The surface this binder covers is a patch of strands and adjoining loops, rich in aromatic side chains and prolines, on a peptidase inhibitor of family I36 from Amycolatopsis. The binder is a 71-residue miniprotein with two helices joined by a loop.

Target sequence: MRKRAKAFLCAVLSAAGLAVAPGPASAAAAECSPNFDHICLWSDINYHNGYGAWASSVAKLPTALNGKVSSLKNFMPGAVIFYSVENYGGSYFCIDQDGVDGDLRNRYGDGITWNDRIRSFRYYPGGFCNPP

Starting binder: NKEQLEKQIRERLEELEEQLERLRKRREKRAEKAAKKGKKRSNQMTPEEMKEPNKIMDEYEKLKKKLAELQ

In silico complex, binder last:
């Protein structure tokens, strides 16, 4: 009854909408907020479309986001460093706790936009983007 | 034995967090000093500056995984 009560909604959804992803990814898309200690990534600007959320470092983004991230929000309780190569390699930039970027096309490193460029990120407890 | 190992891991994790905090404080002090001289630094750490934090994080992440496996 629980999911079918919501799936009541689901008969509406053909059950698929209830793909109650125990994975936080789908729920986290709707619930990316400051009270939810996660790093949130989107494949389009302004926090739209392909979405993933994590509470730890990711050495290789899933295919849907690997080299395809266009916006992000950092609600981890610390800094996150984003890298252009898998396994924390290549060029990088850092976002402090509560930092957001709604359009990575406007962020540059080495004269190149960060749009569609992120392939890994590492979380550093304690807000480690130093110095401002 | 298992409880003792978990305690040791938690204590080591706290030590590593303290090490990261000390590195953060040093960088803040250097930034304040540079600002007083009218210099603005990039907010990115250089690759050389990343070596020590990354070494600490390598151990930290391994211990977090091990702690999760013990539960």

All structures and binding outcomes here are computed, not measured. Each variant makes two changes to the binder and is compared with the incumbent, the best design so far.

What happens with L to V at position 20, in the first helix, and N to A at position 43, in the loop?

Result: The variant is a poorer predicted binder. Binder L20 only grazes target P125, and binder N43 the target's N130, P131 and P132. Such light contacts do not explain the loss, and the variant has no reliable pose to inspect.

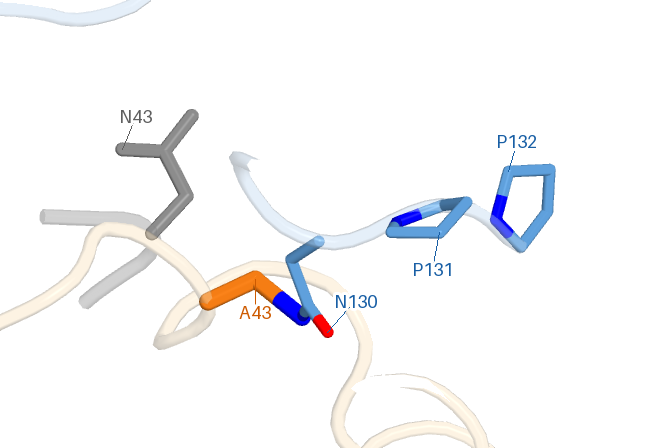
N to A at position 43 near target N130, P131 and P132, with the old side chain gray, the new one orange and target residues blue. Throughout, dashed lines are the polar contacts of just the one model drawn; the description keeps to bonds found in a majority of the models.

How does L to W at position 20 fare, together with D to E at position 58 in the second helix?

Result: Predicted affinity decreases, and the binder's placement becomes uncertain. Tryptophan adds considerable bulk beside target P125. Glutamate keeps the charge of binder D58, but its extra carbon may misalign the salt bridge to target R122.

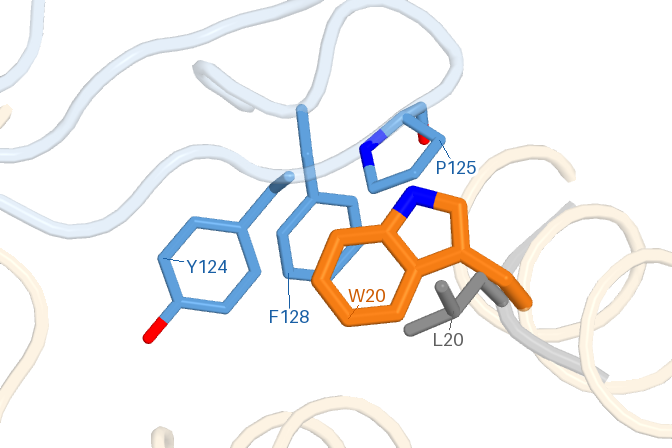
L to W at position 20, overlaid on the earlier pose, with target Y124, P125 and F128.

What about Q to E at position 44 and M to Y at position 50?

Result: The pair is predicted to be damaging. Binder Q44 hydrogen-bonds to the backbone of target Y92 and lies against target Y92 and F93, while binder M50 rests on target I81 and Y92. No dependable pose emerges, but a new charge or a rigid ring could suit this greasy patch poorly.

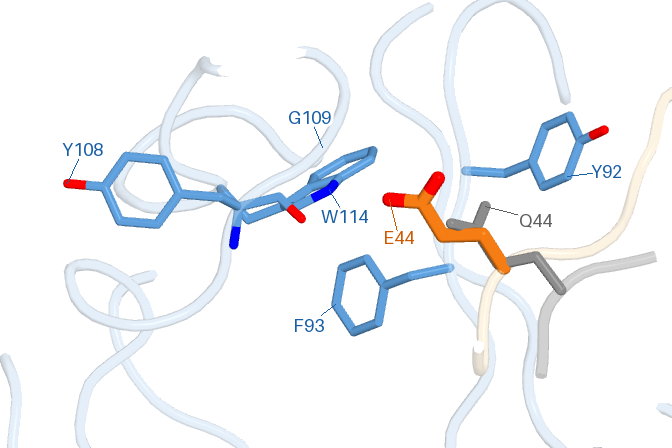
Q to E at position 44, with target Y92, F93, Y108, G109 and W114.

What follows from L to I at position 23 and Y to N at position 60?

Result: This is a poorer predicted binder, with no settled pose. Binder L23 has no lasting target contact, whereas binder Y60 lies against target P125. Aromatic rings pack well on proline, so losing the ring is a plausible cause.

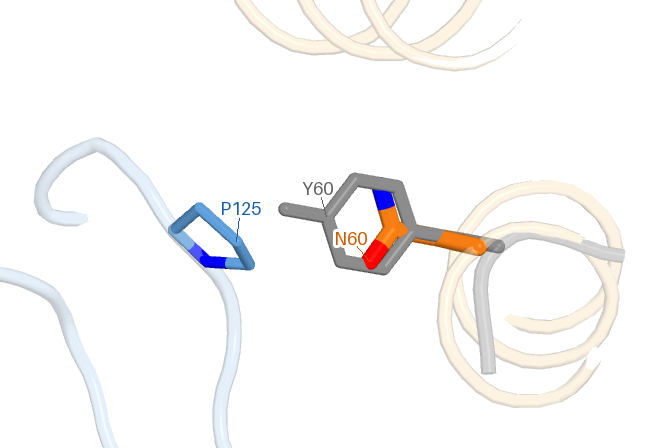
Y to N at position 60, overlaid on the earlier pose, with target P125.

How does the design respond to R to H at position 24 and E to K at position 61?

Result: Predicted affinity falls, and the model cannot place the variant confidently. Binder R24 leans on target F128, which histidine may not reach. Binder E61 hydrogen-bonds to target S57 and pairs with target R122, so lysine would probably turn attraction into repulsion.

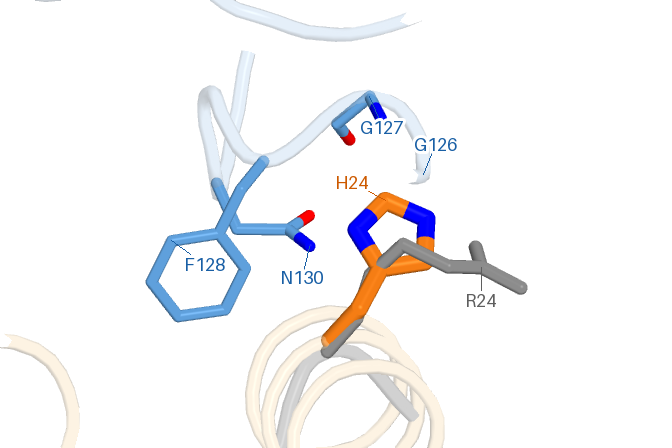
R to H at position 24, overlaid on the earlier pose, with target G126, G127, F128 and N130.

What comes of R to E at position 10 and E to M at position 28, both in the first helix?

Result: The variant is a far better predicted binder and becomes the incumbent, carrying both changes forward. Neither original residue touches the target steadily, nor does the new E10. Binder M28 brushes target P131, and binder R27 gains a hydrogen bond to target N130. A nonpolar side chain may suit the proline, but these modest gains do not fully explain so large an effect.

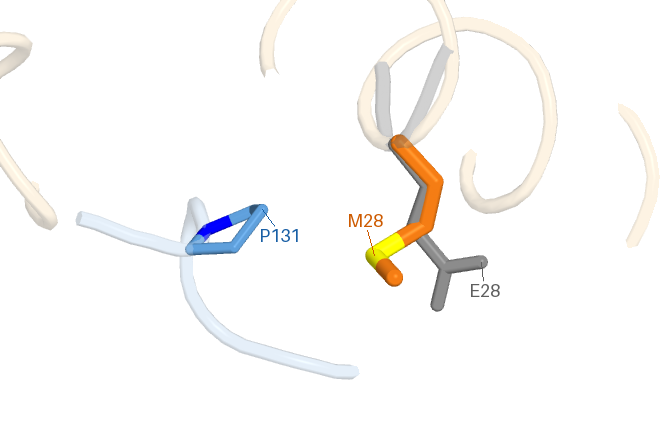
E to M at position 28 beside target P131, with the old binder overlaid on the new pose.

What do E to L at position 49 and D to W at position 58 do?

Result: Predicted affinity drops sharply, leaving no trustworthy pose. In the incumbent, binder E49 hydrogen-bonds to target N130 and binder D58 pairs with target R122. Leucine cannot make that hydrogen bond, nor tryptophan that salt bridge.

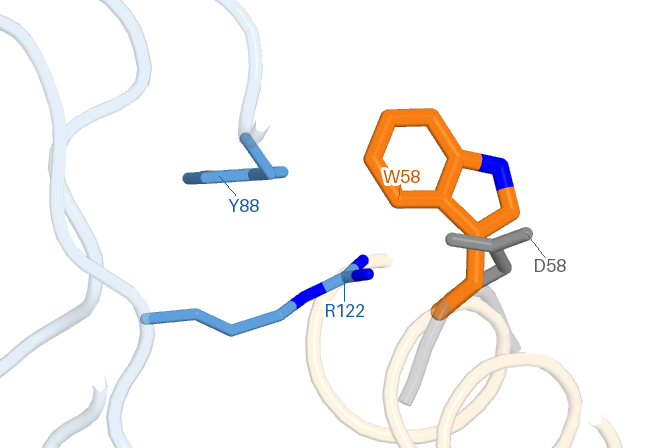
D to W at position 58, overlaid on the earlier pose, with target Y88 and R122.

How about R to K at position 24 with Q to D at position 44?

Result: The combination is predicted to be damaging. Binder K24 sits more fully on target F128 than arginine does and hydrogen-bonds to the backbone of target G126. Binder D44 still meets target F93 and N130 but loses glutamine's hydrogen bond to the backbone of target C94, perhaps outweighing those gains. Binder M45 trades target N130 for I81.

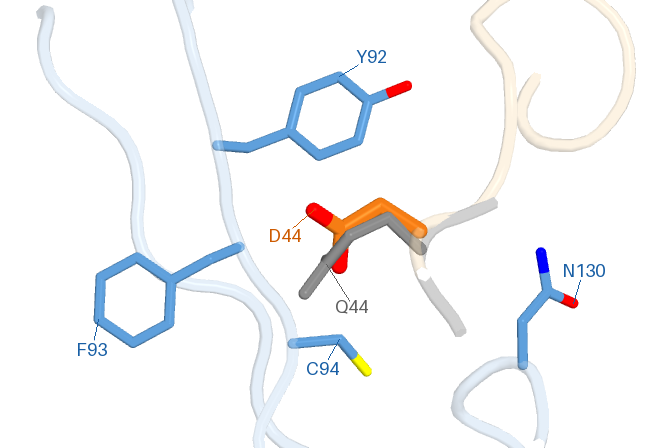
Q to D at position 44, with target Y92, F93, C94 and N130.

What is the effect of M to H at position 57 and Q to M at position 71?

Result: The variant is a much poorer predicted binder, and its pose is unresolved. Binder Q71, at the chain's end, has no stable contact, while binder M57 spans target R122, Y124 and P125. A polar ring may fit there less well than flexible methionine.

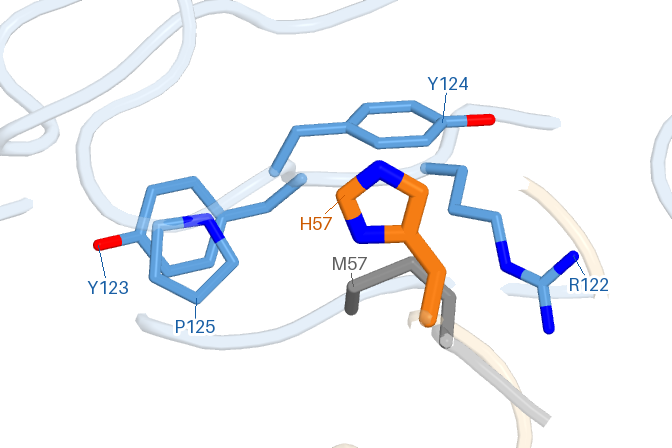
M to H at position 57, overlaid on the earlier pose, with target R122, Y123, Y124 and P125.

And N to K at position 43 with M to I at position 57?

Result: Predicted affinity decreases steeply. Binder N43 shares a backbone-to-backbone hydrogen bond with target N130, which K43 only skims. Binder I57 keeps methionine's partners, target R122, Y124 and P125. The visible loss is in the loop, suggesting that a side chain can matter by shaping its own backbone.

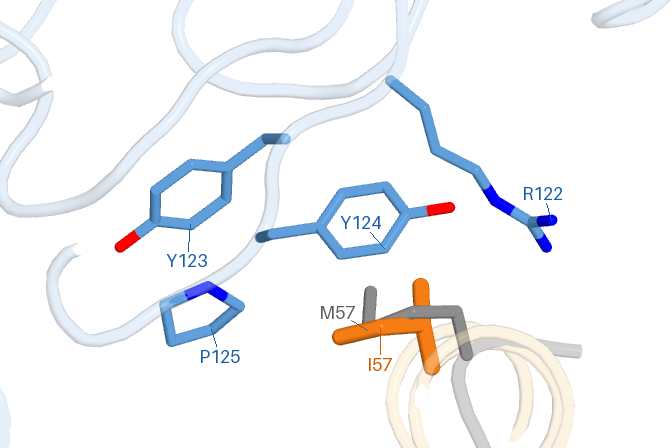
M to I at position 57, with target R122, Y123, Y124 and P125.

Where do E to Q at position 17 and D to E at position 58 lead?

Result: They are predicted to be very damaging, and no clear pose remains. Binder E17 lies against target P125, and glutamine keeps its size but removes its charge. Glutamate at 58 again accompanies a loss, hinting that the bridge to target R122 depends on length as well as charge.

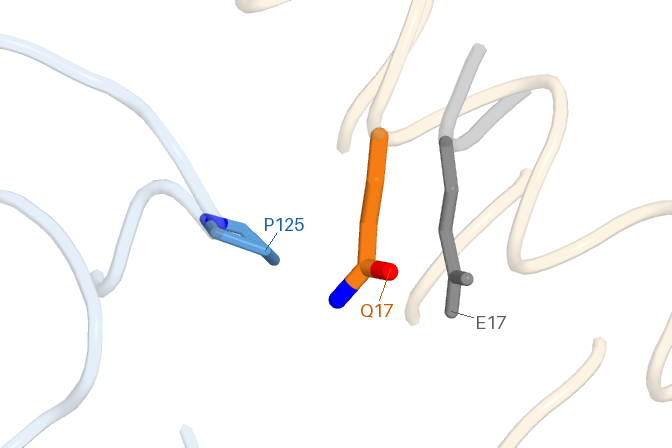
E to Q at position 17, with target P125.

What if the changes are N to T at position 43 and Y to E at position 60?

Result: This is a far poorer predicted binder. Binder T43 loses the backbone bond to target N130, and E60 gives up tyrosine's contact with target P125. The pose shifts, and binder R27 exchanges its bond to target N130 for one to the backbone of target C129. New packing on target Y124 and G126 apparently does not compensate.

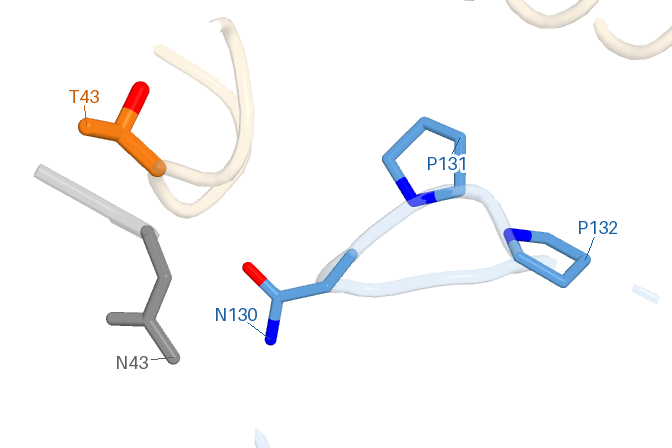
N to T at position 43, with target N130, P131 and P132.

How do R to F at position 41 and P to D at position 47 compare?

Result: Predicted affinity is much lower. Binder R41 rests on target N130, whereas F41 rests on target P131. Binder D47 hydrogen-bonds to target Y92, which proline scarcely reaches. The contacts alone do not explain the decline, though removing proline may loosen the start of the second helix.

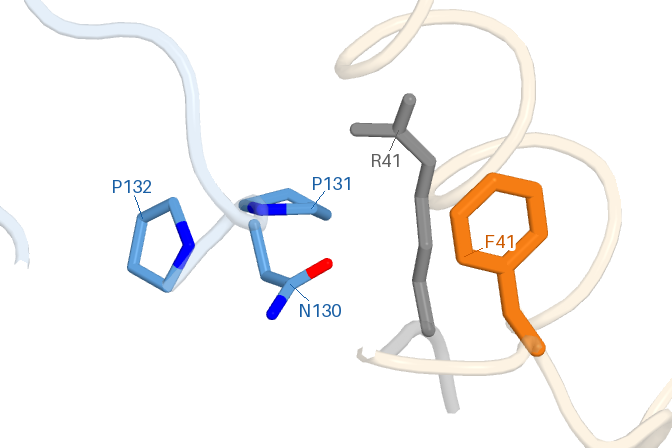
R to F at position 41, with target N130, P131 and P132.

What happens with M to F at position 50 and Q to R at position 71?

Result: The pair is predicted to be highly damaging, with no convincing pose. Binder Q71 has no regular partner, but binder M50 nestles against target I81 and Y124. Like tyrosine earlier, phenylalanine may be too broad and stiff for this spot.

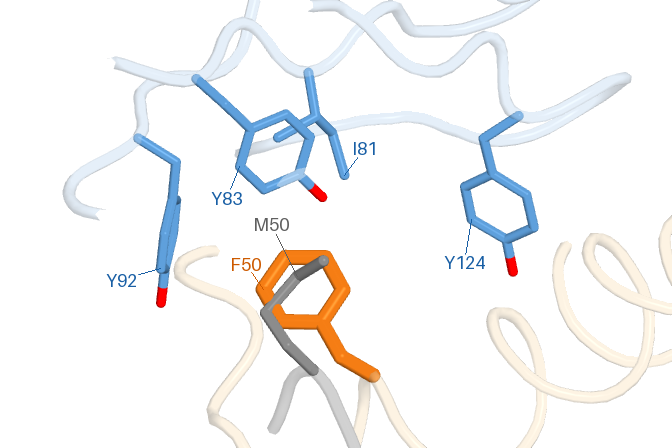
M to F at position 50, with target I81, Y83, Y92 and Y124.

What about Q to S at position 44 and P to I at position 47?

Result: Predicted affinity decreases greatly. Binder S44 keeps the backbone bond to target N130 but loses both the packing on target F93 and the bond to target C94, perhaps because serine is too small. Binder I47 gains a backbone bond to target Y92, again at the expense of the proline.

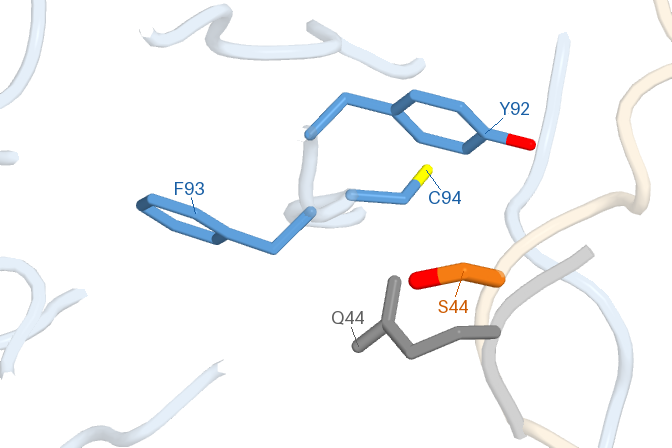
Q to S at position 44, with target Y92, F93 and C94.

How does the design fare with L to V at position 20 and R to I at position 41?

Result: It is a much poorer predicted binder and cannot be placed reliably. In the incumbent, binder L20 sits against target P125 and binder R41 against target N130. Both replacements are shorter and may fall short of those partners.

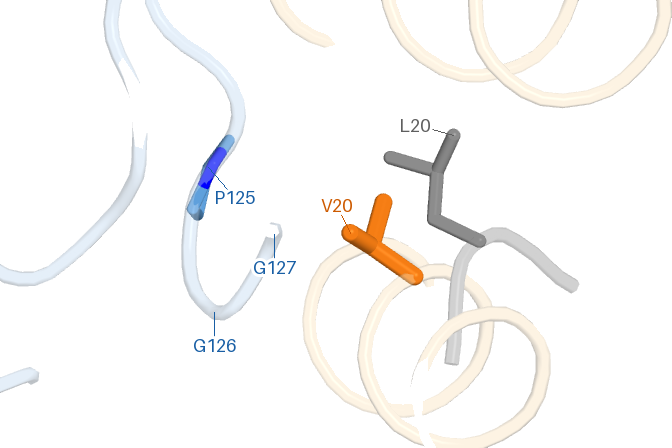
L to V at position 20, with target P125, G126 and G127.

What comes of Q to T at position 44 and M to P at position 45?

Result: The pair is predicted to be advantageous, and this variant becomes the incumbent. Binder T44 loses the backbone bond to target N130 but keeps the bond to target C94 and packs against both target Y92 and F93, plausibly helped by the methyl group serine lacks. Binder P45 retains the backbone bond to target Y92 and trades contact with target N130 for C94 and F128. Binder M50 also reaches target F128. Proline may steady the loop, though neither change is tested alone.

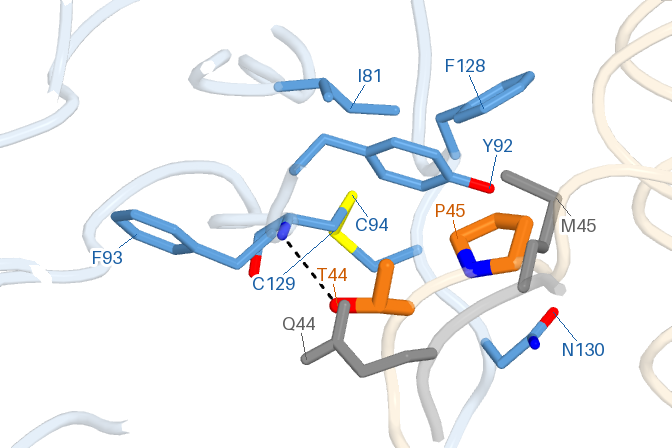
Q to T at position 44 and M to P at position 45, with target I81, Y92, F93, C94, F128, C129 and N130.

This design is the best overall, a far better predicted binder than the start, with a confidently modelled interface. It carries R to E at position 10, E to M at position 28, Q to T at position 44 and M to P at position 45.

Final binder: NKEQLEKQIEERLEELEEQLERLRKRRMKRAEKAAKKGKKRSNTPTPEEMKEPNKIMDEYEKLKKKLAELQ

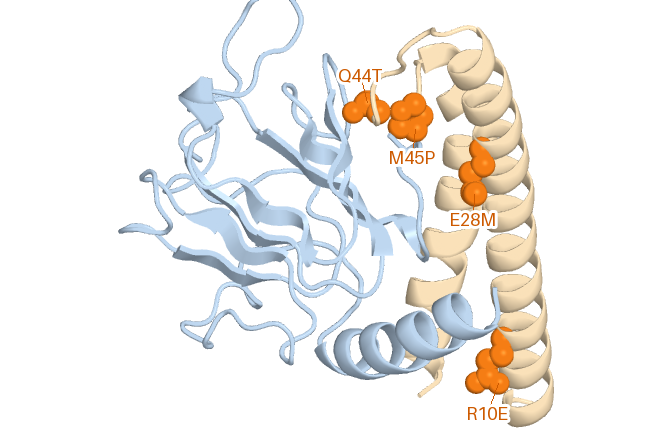
The final complex, with the target pale blue, the binder pale orange and side chains that differ from the start as orange spheres.

Because the changes come in pairs, preferences at single positions remain inferences. The predictions favor a binder loop that hydrogen-bonds to target Y92, C94 and N130, with asparagine at 43, a small uncharged side chain that both packs and bonds at 44, and prolines at 45 and 47. They favor flexible methionines at binder positions 50 and 57 over the target's nonpolar patch around Y124, and another at 28 beside target P131. Binder L20 and Y60 cover target P125, binder R24 and R27 lie against target F128, and the acidic binder D58 and E61 pair with target R122.

The predictions argue against rings at binder positions 50 and 57, acids at 44, resizing the leucine at 20, removing the ring at 60, and altering the length or charge of the acids facing target R122.